Designing an antibody against an immunity protein 35 domain

Our target is a bacterial protein containing an immunity protein 35 domain. The site we are looking at combines several loops, short stretches of strand and a helix rich in aromatic side chains. Every structure and outcome here is a computed prediction, and real binding may differ.

Here is the target: MEYEVAKQRVHKFINDRFDSDDELIIEDEGIIETDFGWVFPYDSKKFLESGELIYASVGNAPIIFDNRDESIHITGTAHDVDYYINQHQEYYNPQS

And here is the starting antibody Fv: VH: EVQLVESGGGLIQPGGSLRLSCAASGFTFSEYQMSWVRQAPGKGLEWVSVIFNIGLTNYADSVKGRFTISRDNSKNTLYLQMSSLRAEDTAVYYCAREEYNPFDYWGQGTMVTVSS VL: DIQMTQSPFTLSASVGDRVTITCRASQSVYGHLNWYQQKPGKAPKLLIYANRRLESGVPSRFSGSESGTDFTLTISSLQPEDFATYYCQQFDPSGDTFGQGTKVEIK

Co-folded model of the target and the binder:
Amino acid sequence: MEYEVAKQRVHKFINDRFDSDDELIIEDEGIIETDFGWVFPYDSKKFLESGELIYASVGNAPIIFDNRDESIHITGTAHDVDYYINQHQEYYNPQS
Amino acid sequence: EVQLVESGGGLIQPGGSLRLSCAASGFTFSEYQMSWVRQAPGKGLEWVSVIFNIGLTNYADSVKGRFTISRDNSKNTLYLQMSSLRAEDTAVYYCAREEYNPFDYWGQGTMVTVSS
Amino acid sequence: DIQMTQSPFTLSASVGDRVTITCRASQSVYGHLNWYQQKPGKAPKLLIYANRRLESGVPSRFSGSESGTDFTLTISSLQPEDFATYYCQQFDPSGDTFGQGTKVEIK
């Protein structure tokens, strides 16, 4: 799947999944490319456009997109992103 | 040891309101997503709602607009405010912890009965 | 919404039997599949996550497998403590979706 299509699918997922007062948008500077796909951080549109903390989304659970099977995975907030990437690589293998 | 303890269940009339609580211990509560899952007597599991740290939430269509999930991280407590209760809301309500993996820890549940 | 259809609804088996429970997703757009065990009067317990990974402390007689949108929980040699109801679960944009459950009973 092309990067831009995957990004659009994740954008739709977070805005469908969460009941937010503001549009959630992918934070481009924080996107991580992996050998299985991408990791997409996101925040509210108002926070990203203004930089004001009052508009910030409260999650820091970025979204893993696995390009091998086009699956979408919500990470957690108890660890940094590298932890979740390593857990995904260790535990998730869609083509075994 | 991770523990989740629900309370606040009981008998309520249709159209009534009730607030459920889930007291958490044994982990850093503020760092986890939390969900409510319910089970009607003799029936399967039904996901109800999720809350992330603060602000981001989602609800099952069957409860949207009637139920409000919230949390107080200073008290390690998850809440479910239920209003406009219906007979079909009769169930055991579980709180459950979520972190990348599925629901890895569940409380014992609290029974809500909605009956005339 | 992704619908999860479990089969069979009820399964009768004897101790030592190989037991297989199937869960079918209506589509494979999101996430991966998890399995839970529930005994009467108790909360569900996670058995398997990420289609086939055993949760810590779960006996190795439990295993998961997948083929397309079909997912299977297998108990290689049923034990007395394995008589319970089993649920599959998957994420989707409208929330999490559980199968309707499979009750495993003594034959």
């Amino acid at each position: 799947m092309e990067y831009e299509v995957a990004k659009q699918r994740v954008h739709k997922f977070i805005n469908d999944r969460f009941d937010s007062d503001d549009e959630l948008i992918i934070e481009d500077e924080g996107i991580i490319e992996t050998d299985f796909g991408w990791v997409f951080p996101y925040d509210s549109k108002k926070f990203l456009e203004s930089g004001e903390l009052i508009y910030a989304s409260v999650g820091n659970a970025p979204i893993i997109f696995d390009n091998r099977d086009e699956s979408i995975h919500i990470t957690g907030t108890a660890h940094d992103v590298d932890y979740y990437i390593n857990q995904h690589q260790e535990y998730y293998n869609p083509q075994s | 040891e991770v523990q989740l303890v629900e309370s606040g269940g009981g008998l309520i009339q249709p159209g009534g309101s009730l607030r459920l609580s889930c007291a958490a211990s044994g982990f850093t509560f503020s760092e986890y997503q939390m969900s409510w899952v319910r089970q009607a007597p003799g029936k399967g599991l039904e996901w109800v709602s999720v809350i992330f740290n603060i602000g981001l939430t989602n609800y099952a269509d069957s409860v949207k607009g009637r139920f409000t999930i919230s949390r107080d991280n200073s008290k390690n407590t998850l809440y479910l405010q239920m209003s406009s209760l219906r007979a079909e809301d009769t169930a055991v309500y579980y709180c459950a912890r979520e972190e990348y993996n599925p629901f890895d820890y569940w409380g014992q549940g609290t029974m809500v009965t909605v009956s005339s | 919404d992704i619908q999860m259809t479990q089969s069979p609804f009820t399964l009768s088996a004897s101790v030592g039997d190989r037991v297989t429970i199937t869960c079918r997703a209506s589509q494979s757009v999101y996430g991966h599949l998890n399995w839970y065990q529930q005994k009467p009067g108790k909360a569900p317990k996670l058995l398997i996550y990420a289609n086939r990974r055993l949760e810590s402390g779960v006996p190795s007689r439990f295993s998961g497998s997948e083929s397309g949108t079909d997912f299977t929980l297998t108990i290689s040699s049923l034990q007395p403590e394995d008589f319970a109801t089993y649920y599959c679960q998957q994420f989707d944009p409208s929330g999490d979706t559980f199968g309707q459950g499979t009750k495993v009973e003594i034959k």

Numbering is sequential along each chain. Antibody residues carry the label heavy or light, and unlabelled residues are the target's. Each candidate is made from the current lead and compared with it, beginning with the starting design.

We begin with heavy L56Y and light H32I, which together score below the current lead. Heavy Leu56 nestles against Phe18, Leu24 and Tyr42, while light His32 hydrogen bonds to His73. Tyrosine may crowd the first spot, and isoleucine cannot make that bond, but the candidate has no reliable pose in which to check either idea.

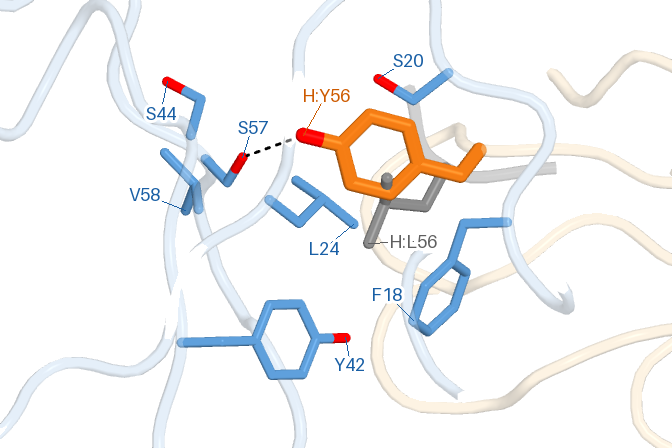
Heavy L56Y near Phe18, Leu24 and Tyr42, with the old side chain gray, the new one orange and the target's residues blue. Only one of the repeated predictions is pictured each time, with dashes for its possible hydrogen bonds; some don't hold up in repeat predictions, and the text doesn't count them.

Next come heavy N58W and light H32V, and the candidate scores far below the lead. Heavy Asn58 normally hydrogen bonds to the backbone of Arg17. Tryptophan is much bulkier and valine has no polar group, but the predicted placement is too uncertain to tell us which matters.

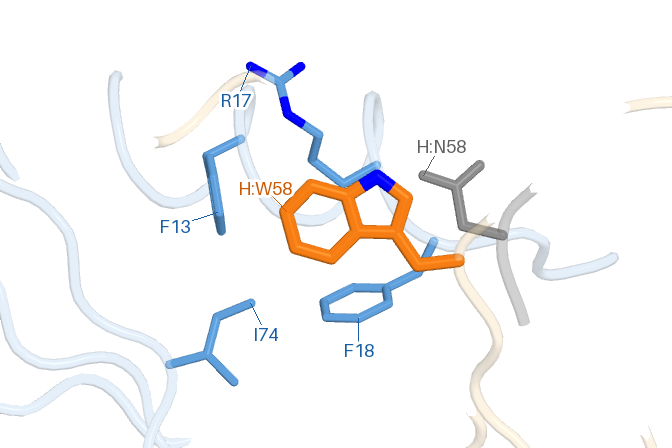
Heavy N58W beside Phe13, Arg17 and Phe18.

Heavy Y100A with light R53K scores about level with the lead. Alanine still touches Thr75 and Tyr84 but loses the tyrosine's hold on His88. Lysine keeps a hydrogen bond to Tyr91 and gives up the one to the Glu90 backbone. The tyrosine ring seems dispensable here, though the lead stays unchanged.

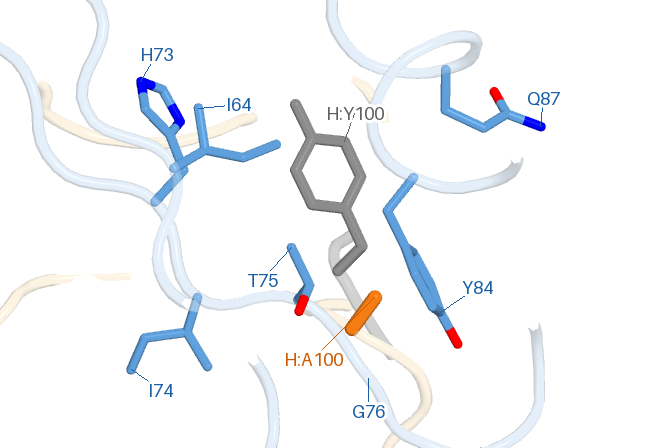
Heavy Y100A among Thr75, Tyr84 and Gln87.

On its own, heavy E99D also makes no appreciable difference and is set aside. Aspartate is a carbon shorter than glutamate, yet it still lies against Tyr84 and hydrogen bonds to it. Apparently either acid can reach.

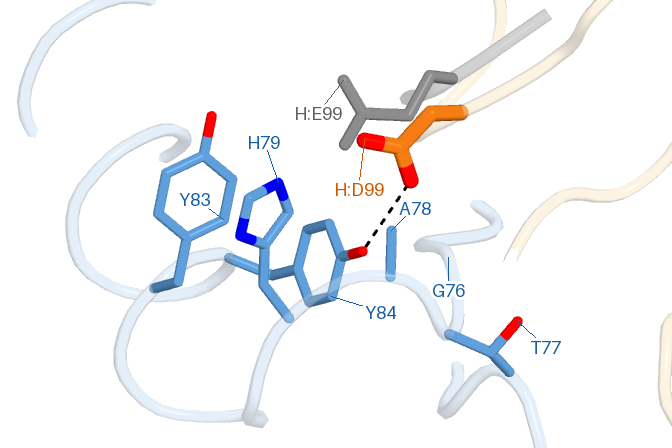
Heavy E99D near Thr77, Ala78 and Tyr84.

Now take heavy E31V with heavy I54A. This candidate scores above the current lead and replaces it. Valine keeps the contact with Ala78 and the hydrogen bond from its own backbone to Thr77, although a backbone bond to Ala78 goes. Alanine sits against Ser57 and Gly59, where isoleucine met Val58. Smaller side chains may fit these loops more comfortably, but we cannot divide the credit.

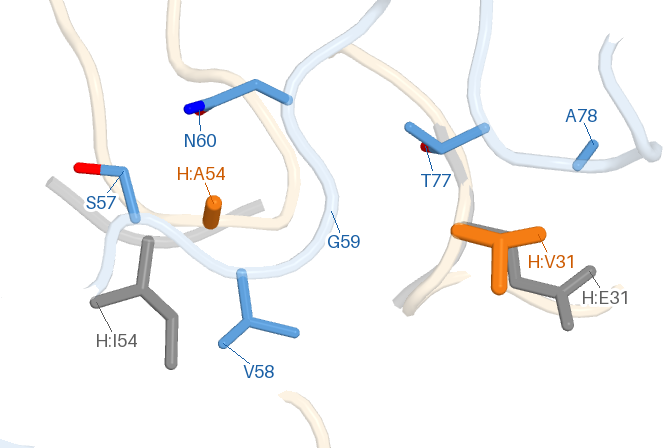
Heavy I54A and heavy E31V with Ser57, Val58, Gly59, Thr77 and Ala78.

Heavy N53L plus light F91W scores below this new lead. Heavy Asn53 offers Thr77 a hydrogen bond that leucine cannot supply, and light Phe91 rests on Arg17, where tryptophan would need more room. Either could hurt, and no dependable pose emerges to settle it.

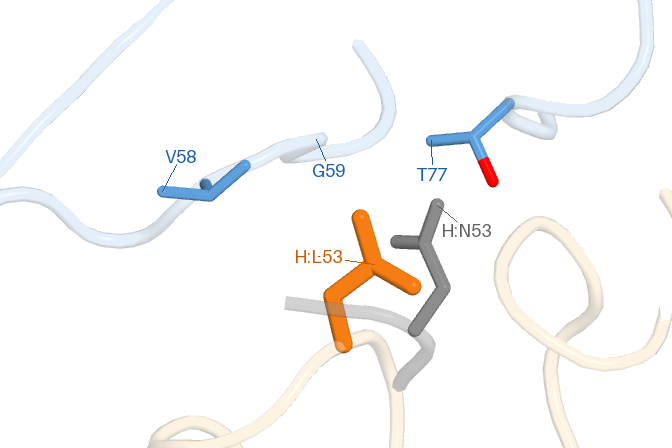
Heavy N53L beside Val58, Gly59 and Thr77.

With heavy E99G alone, the design again scores below the lead. Glycine makes no lasting contact, so the glutamate's hydrogen bond and packing with Tyr84 disappear. Its neighbour, heavy Tyr100, also comes away from Thr75 and Tyr84. The acid probably helps hold this loop against the target, and flexible glycine may loosen it further.

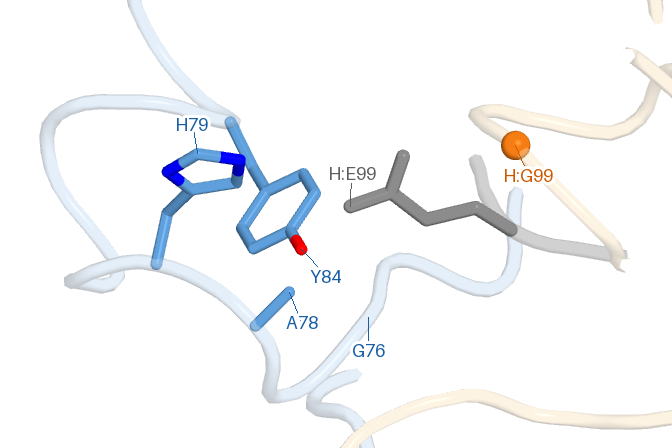
Heavy E99G near Ala78, His79 and Tyr84.

Pairing heavy L56S with heavy T57Q gives a candidate that scores far below the lead, with no trustworthy pose. Small, polar serine is a poor match for the hydrophobic patch of Phe18, Leu24 and Tyr42. Heavy Thr57 bonds to Asp19 backbone to backbone, which glutamine could in principle preserve. That makes serine the likelier culprit, though it is never tested alone.

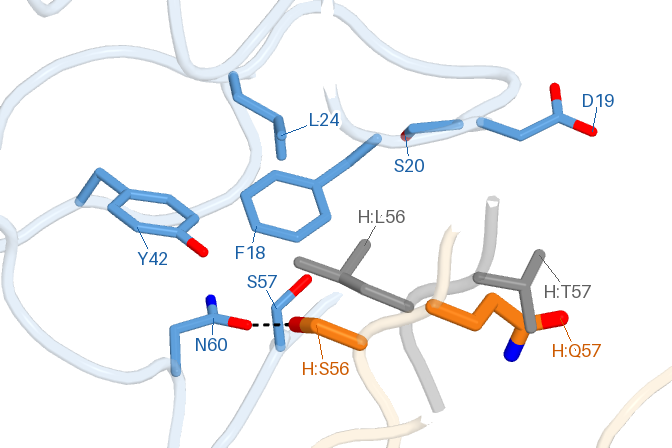
Heavy L56S and heavy T57Q with Phe18, Asp19, Leu24 and Tyr42.

Light H32R and light P93K come out roughly even with the lead and are not kept. Arginine retains the contact with Tyr92 but drops the hydrogen bond to His73, while lysine, like the proline before it, only grazes the target. So in this setting the bond to His73 can go without an evident net cost.

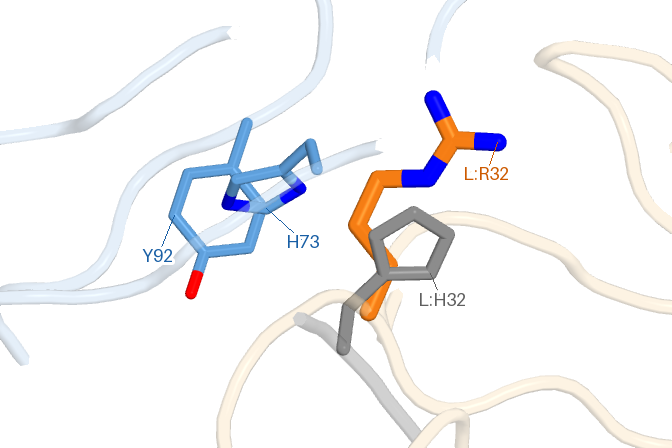
Light H32R beside His73 and Tyr92.

The candidate carrying heavy T57N and heavy Y100L scores below the lead. The backbone bond to Asp19 survives. Leucine keeps Thr75, Tyr84 and Gln87 but loses Ile74 and His88, and heavy Glu99 stops packing against Tyr84. Since alanine was tolerated here earlier, losing the ring is an incomplete explanation. Leucine's branched shape or the new asparagine may be responsible.

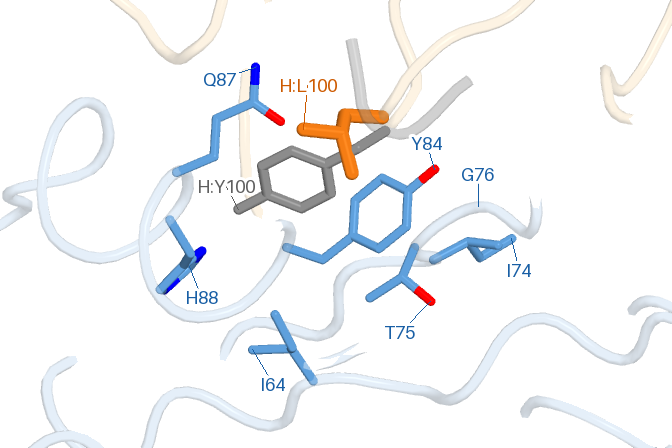
Heavy Y100L among Ile74, Thr75, Tyr84, Gln87 and His88.

What about heavy L56I with light F91I? It scores below the lead too. Heavy Ile56 still meets Phe18 and Leu24 but misses Tyr42, and light Ile91 only brushes Arg17, where phenylalanine sat against it. Farther away, heavy Glu99 loses its grip on Tyr84. Moving a branch closer to the backbone may be enough to spoil a hydrophobic fit, although either mutation could explain the drop.

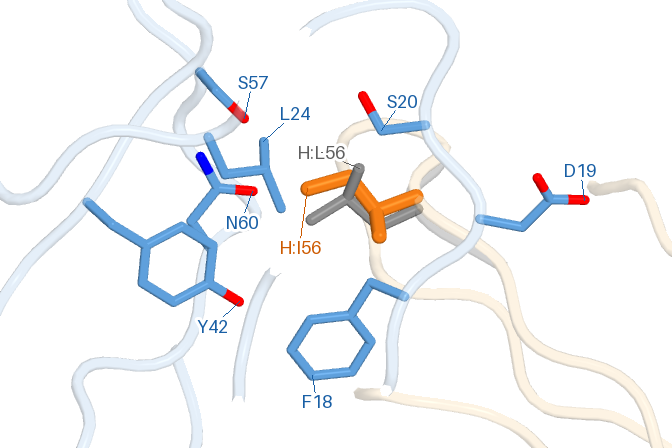
Heavy L56I near Phe18, Leu24 and Tyr42.

Heavy E99D returns alongside heavy Y100M, and the pair scores above the lead, so both are carried forward. Aspartate keeps its interactions with Tyr84 and adds a hydrogen bond to the Thr77 backbone. Methionine lies along Thr75, Tyr84 and His88, without the tyrosine's hydrogen bond. Aspartate alone changed little in the starting design, so perhaps a flexible, unbranched neighbour lets it settle closer. We have no test of methionine alone.

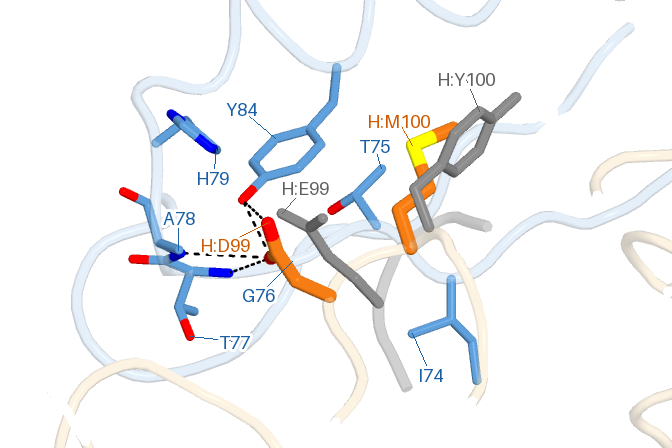
Heavy Y100M and heavy E99D with Thr75, Thr77, Ala78 and Tyr84.

Light G31Y, a single mutation, scores above that design and becomes the current lead. Glycine only skimmed Ile72 and His73. Tyrosine reaches in among His88, Tyr91 and Tyr92 and hydrogen bonds to His88, a natural role for a ring with a polar tip. The heavy chain adjusts as well: heavy Asn53 gains a bond to the Gly59 backbone, while heavy Gln33 loses one to the Thr75 backbone. The gain plausibly comes from filling unused space beside the aromatic cluster.

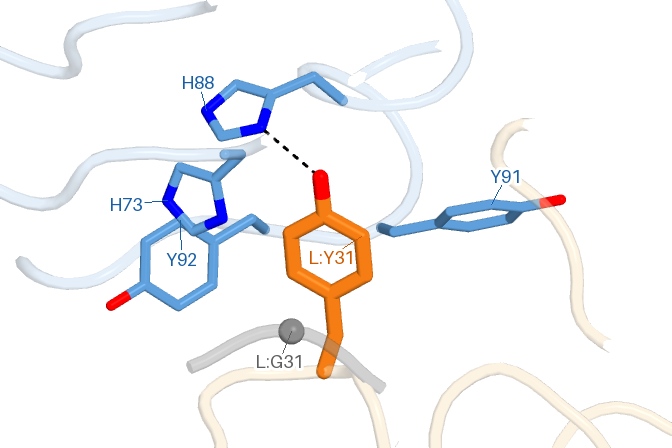
Light G31Y with His73, His88, Tyr91 and Tyr92, the old binder laid onto the new pose.

Heavy Q33H scores on a par with the lead, which stays in place. Glutamine now only brushes Ala61, Gly76 and Thr77, and histidine does much the same, so there seems little to lose.

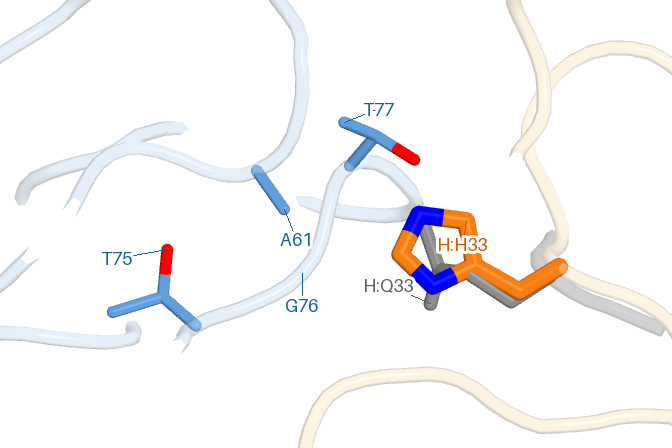
Heavy Q33H near Ala61, Thr75, Gly76 and Thr77.

Combine light H32F with light R53K, and the candidate scores far below the lead. Phenylalanine leans on Tyr91 and Tyr92 but cannot hydrogen bond to His73. Lysine stays with Tyr91 but loses the arginine's salt bridge and backbone bond to Glu90. Both mutations give up polar contacts, and this candidate alone cannot separate them.

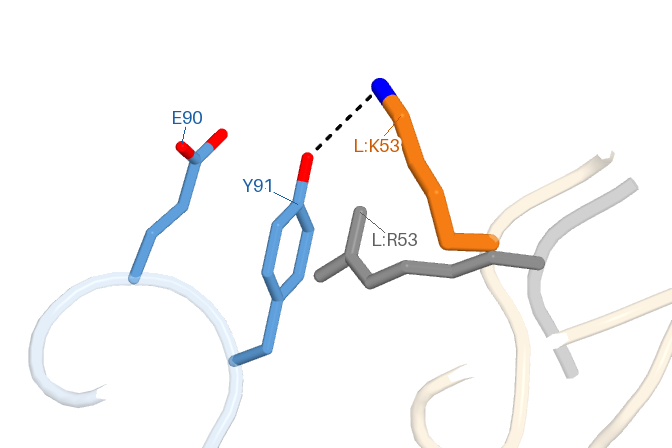
Light R53K beside Glu90 and Tyr91.

When light R53K is paired with heavy Q33H, the result is about level with the lead, and neither is adopted. Heavy His33 rests on Thr77. Lysine loses the backbone bond but this time keeps both the Glu90 salt bridge and the Tyr91 contact, suggesting that either positive side chain can serve.

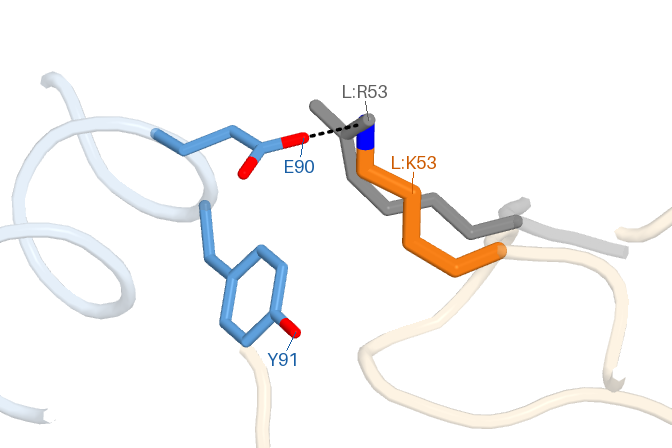
Light R53K with the target's Glu90 and Tyr91.

Light H32F by itself scores far below the lead, so it is enough to account for the earlier fall. The bond to His73 gives way to packing on Tyr92, and across the interface heavy Asp99 loses its bonds to the backbone of Thr77 and Ala78. Remember that arginine also lost the His73 bond and was tolerated, though with a partner mutation and before light Tyr31 arrived. The trouble may therefore be a wholly nonpolar ring in a polar, now more crowded, spot.

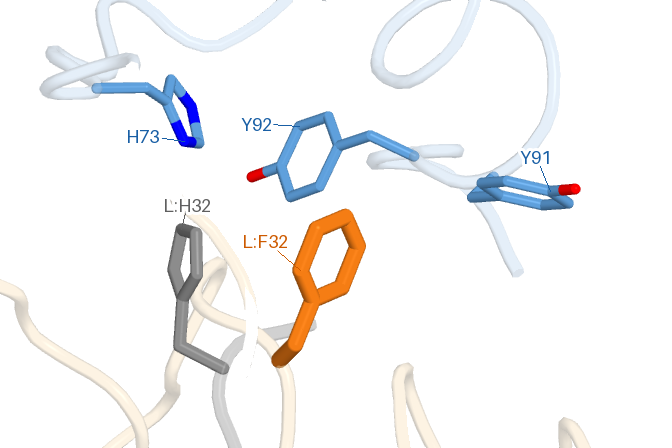
Light H32F among His73, Tyr91 and Tyr92.

The best design overall carries heavy E31V, I54A, E99D and Y100M with light G31Y. It scores far above the start, and its interface is predicted with confidence.

Here is its sequence: VH: EVQLVESGGGLIQPGGSLRLSCAASGFTFSVYQMSWVRQAPGKGLEWVSVIFNAGLTNYADSVKGRFTISRDNSKNTLYLQMSSLRAEDTAVYYCAREDMNPFDYWGQGTMVTVSS VL: DIQMTQSPFTLSASVGDRVTITCRASQSVYYHLNWYQQKPGKAPKLLIYANRRLESGVPSRFSGSESGTDFTLTISSLQPEDFATYYCQQFDPSGDTFGQGTKVEIK

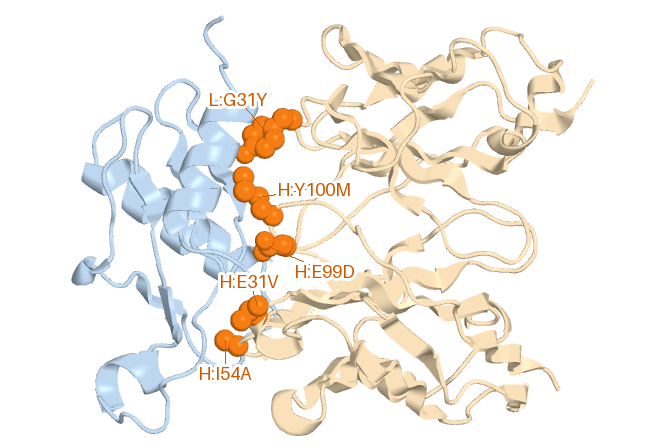
The whole final complex, with the target pale blue, the binder pale orange and the side chains that differ from the start as orange spheres.

So what does this target want? On the heavy chain, the predictions favor leucine at heavy 56 against Phe18, Leu24 and Tyr42, and an acid at heavy 99 bonded to Tyr84, best as aspartate with methionine at heavy 100. The asparagines at heavy 53 and 58 hydrogen bond to the target's backbone, heavy 57 pairs its own backbone with Asp19, and valine at heavy 31 with alanine at heavy 54 suits the nearby loops.

On the light chain, they favor tyrosine at light 31 among His88, Tyr91 and Tyr92, a polar residue such as histidine at light 32 facing His73, and a positive charge at light 53 near Glu90. The clearest things to avoid are phenylalanine at light 32 and glycine at heavy 99. With less certainty, because the mutations came in pairs, the predictions also argue against replacing heavy Leu56, heavy Thr57 or light Phe91, and against hydrophobic side chains in place of heavy Asn53, heavy Asn58 or light His32.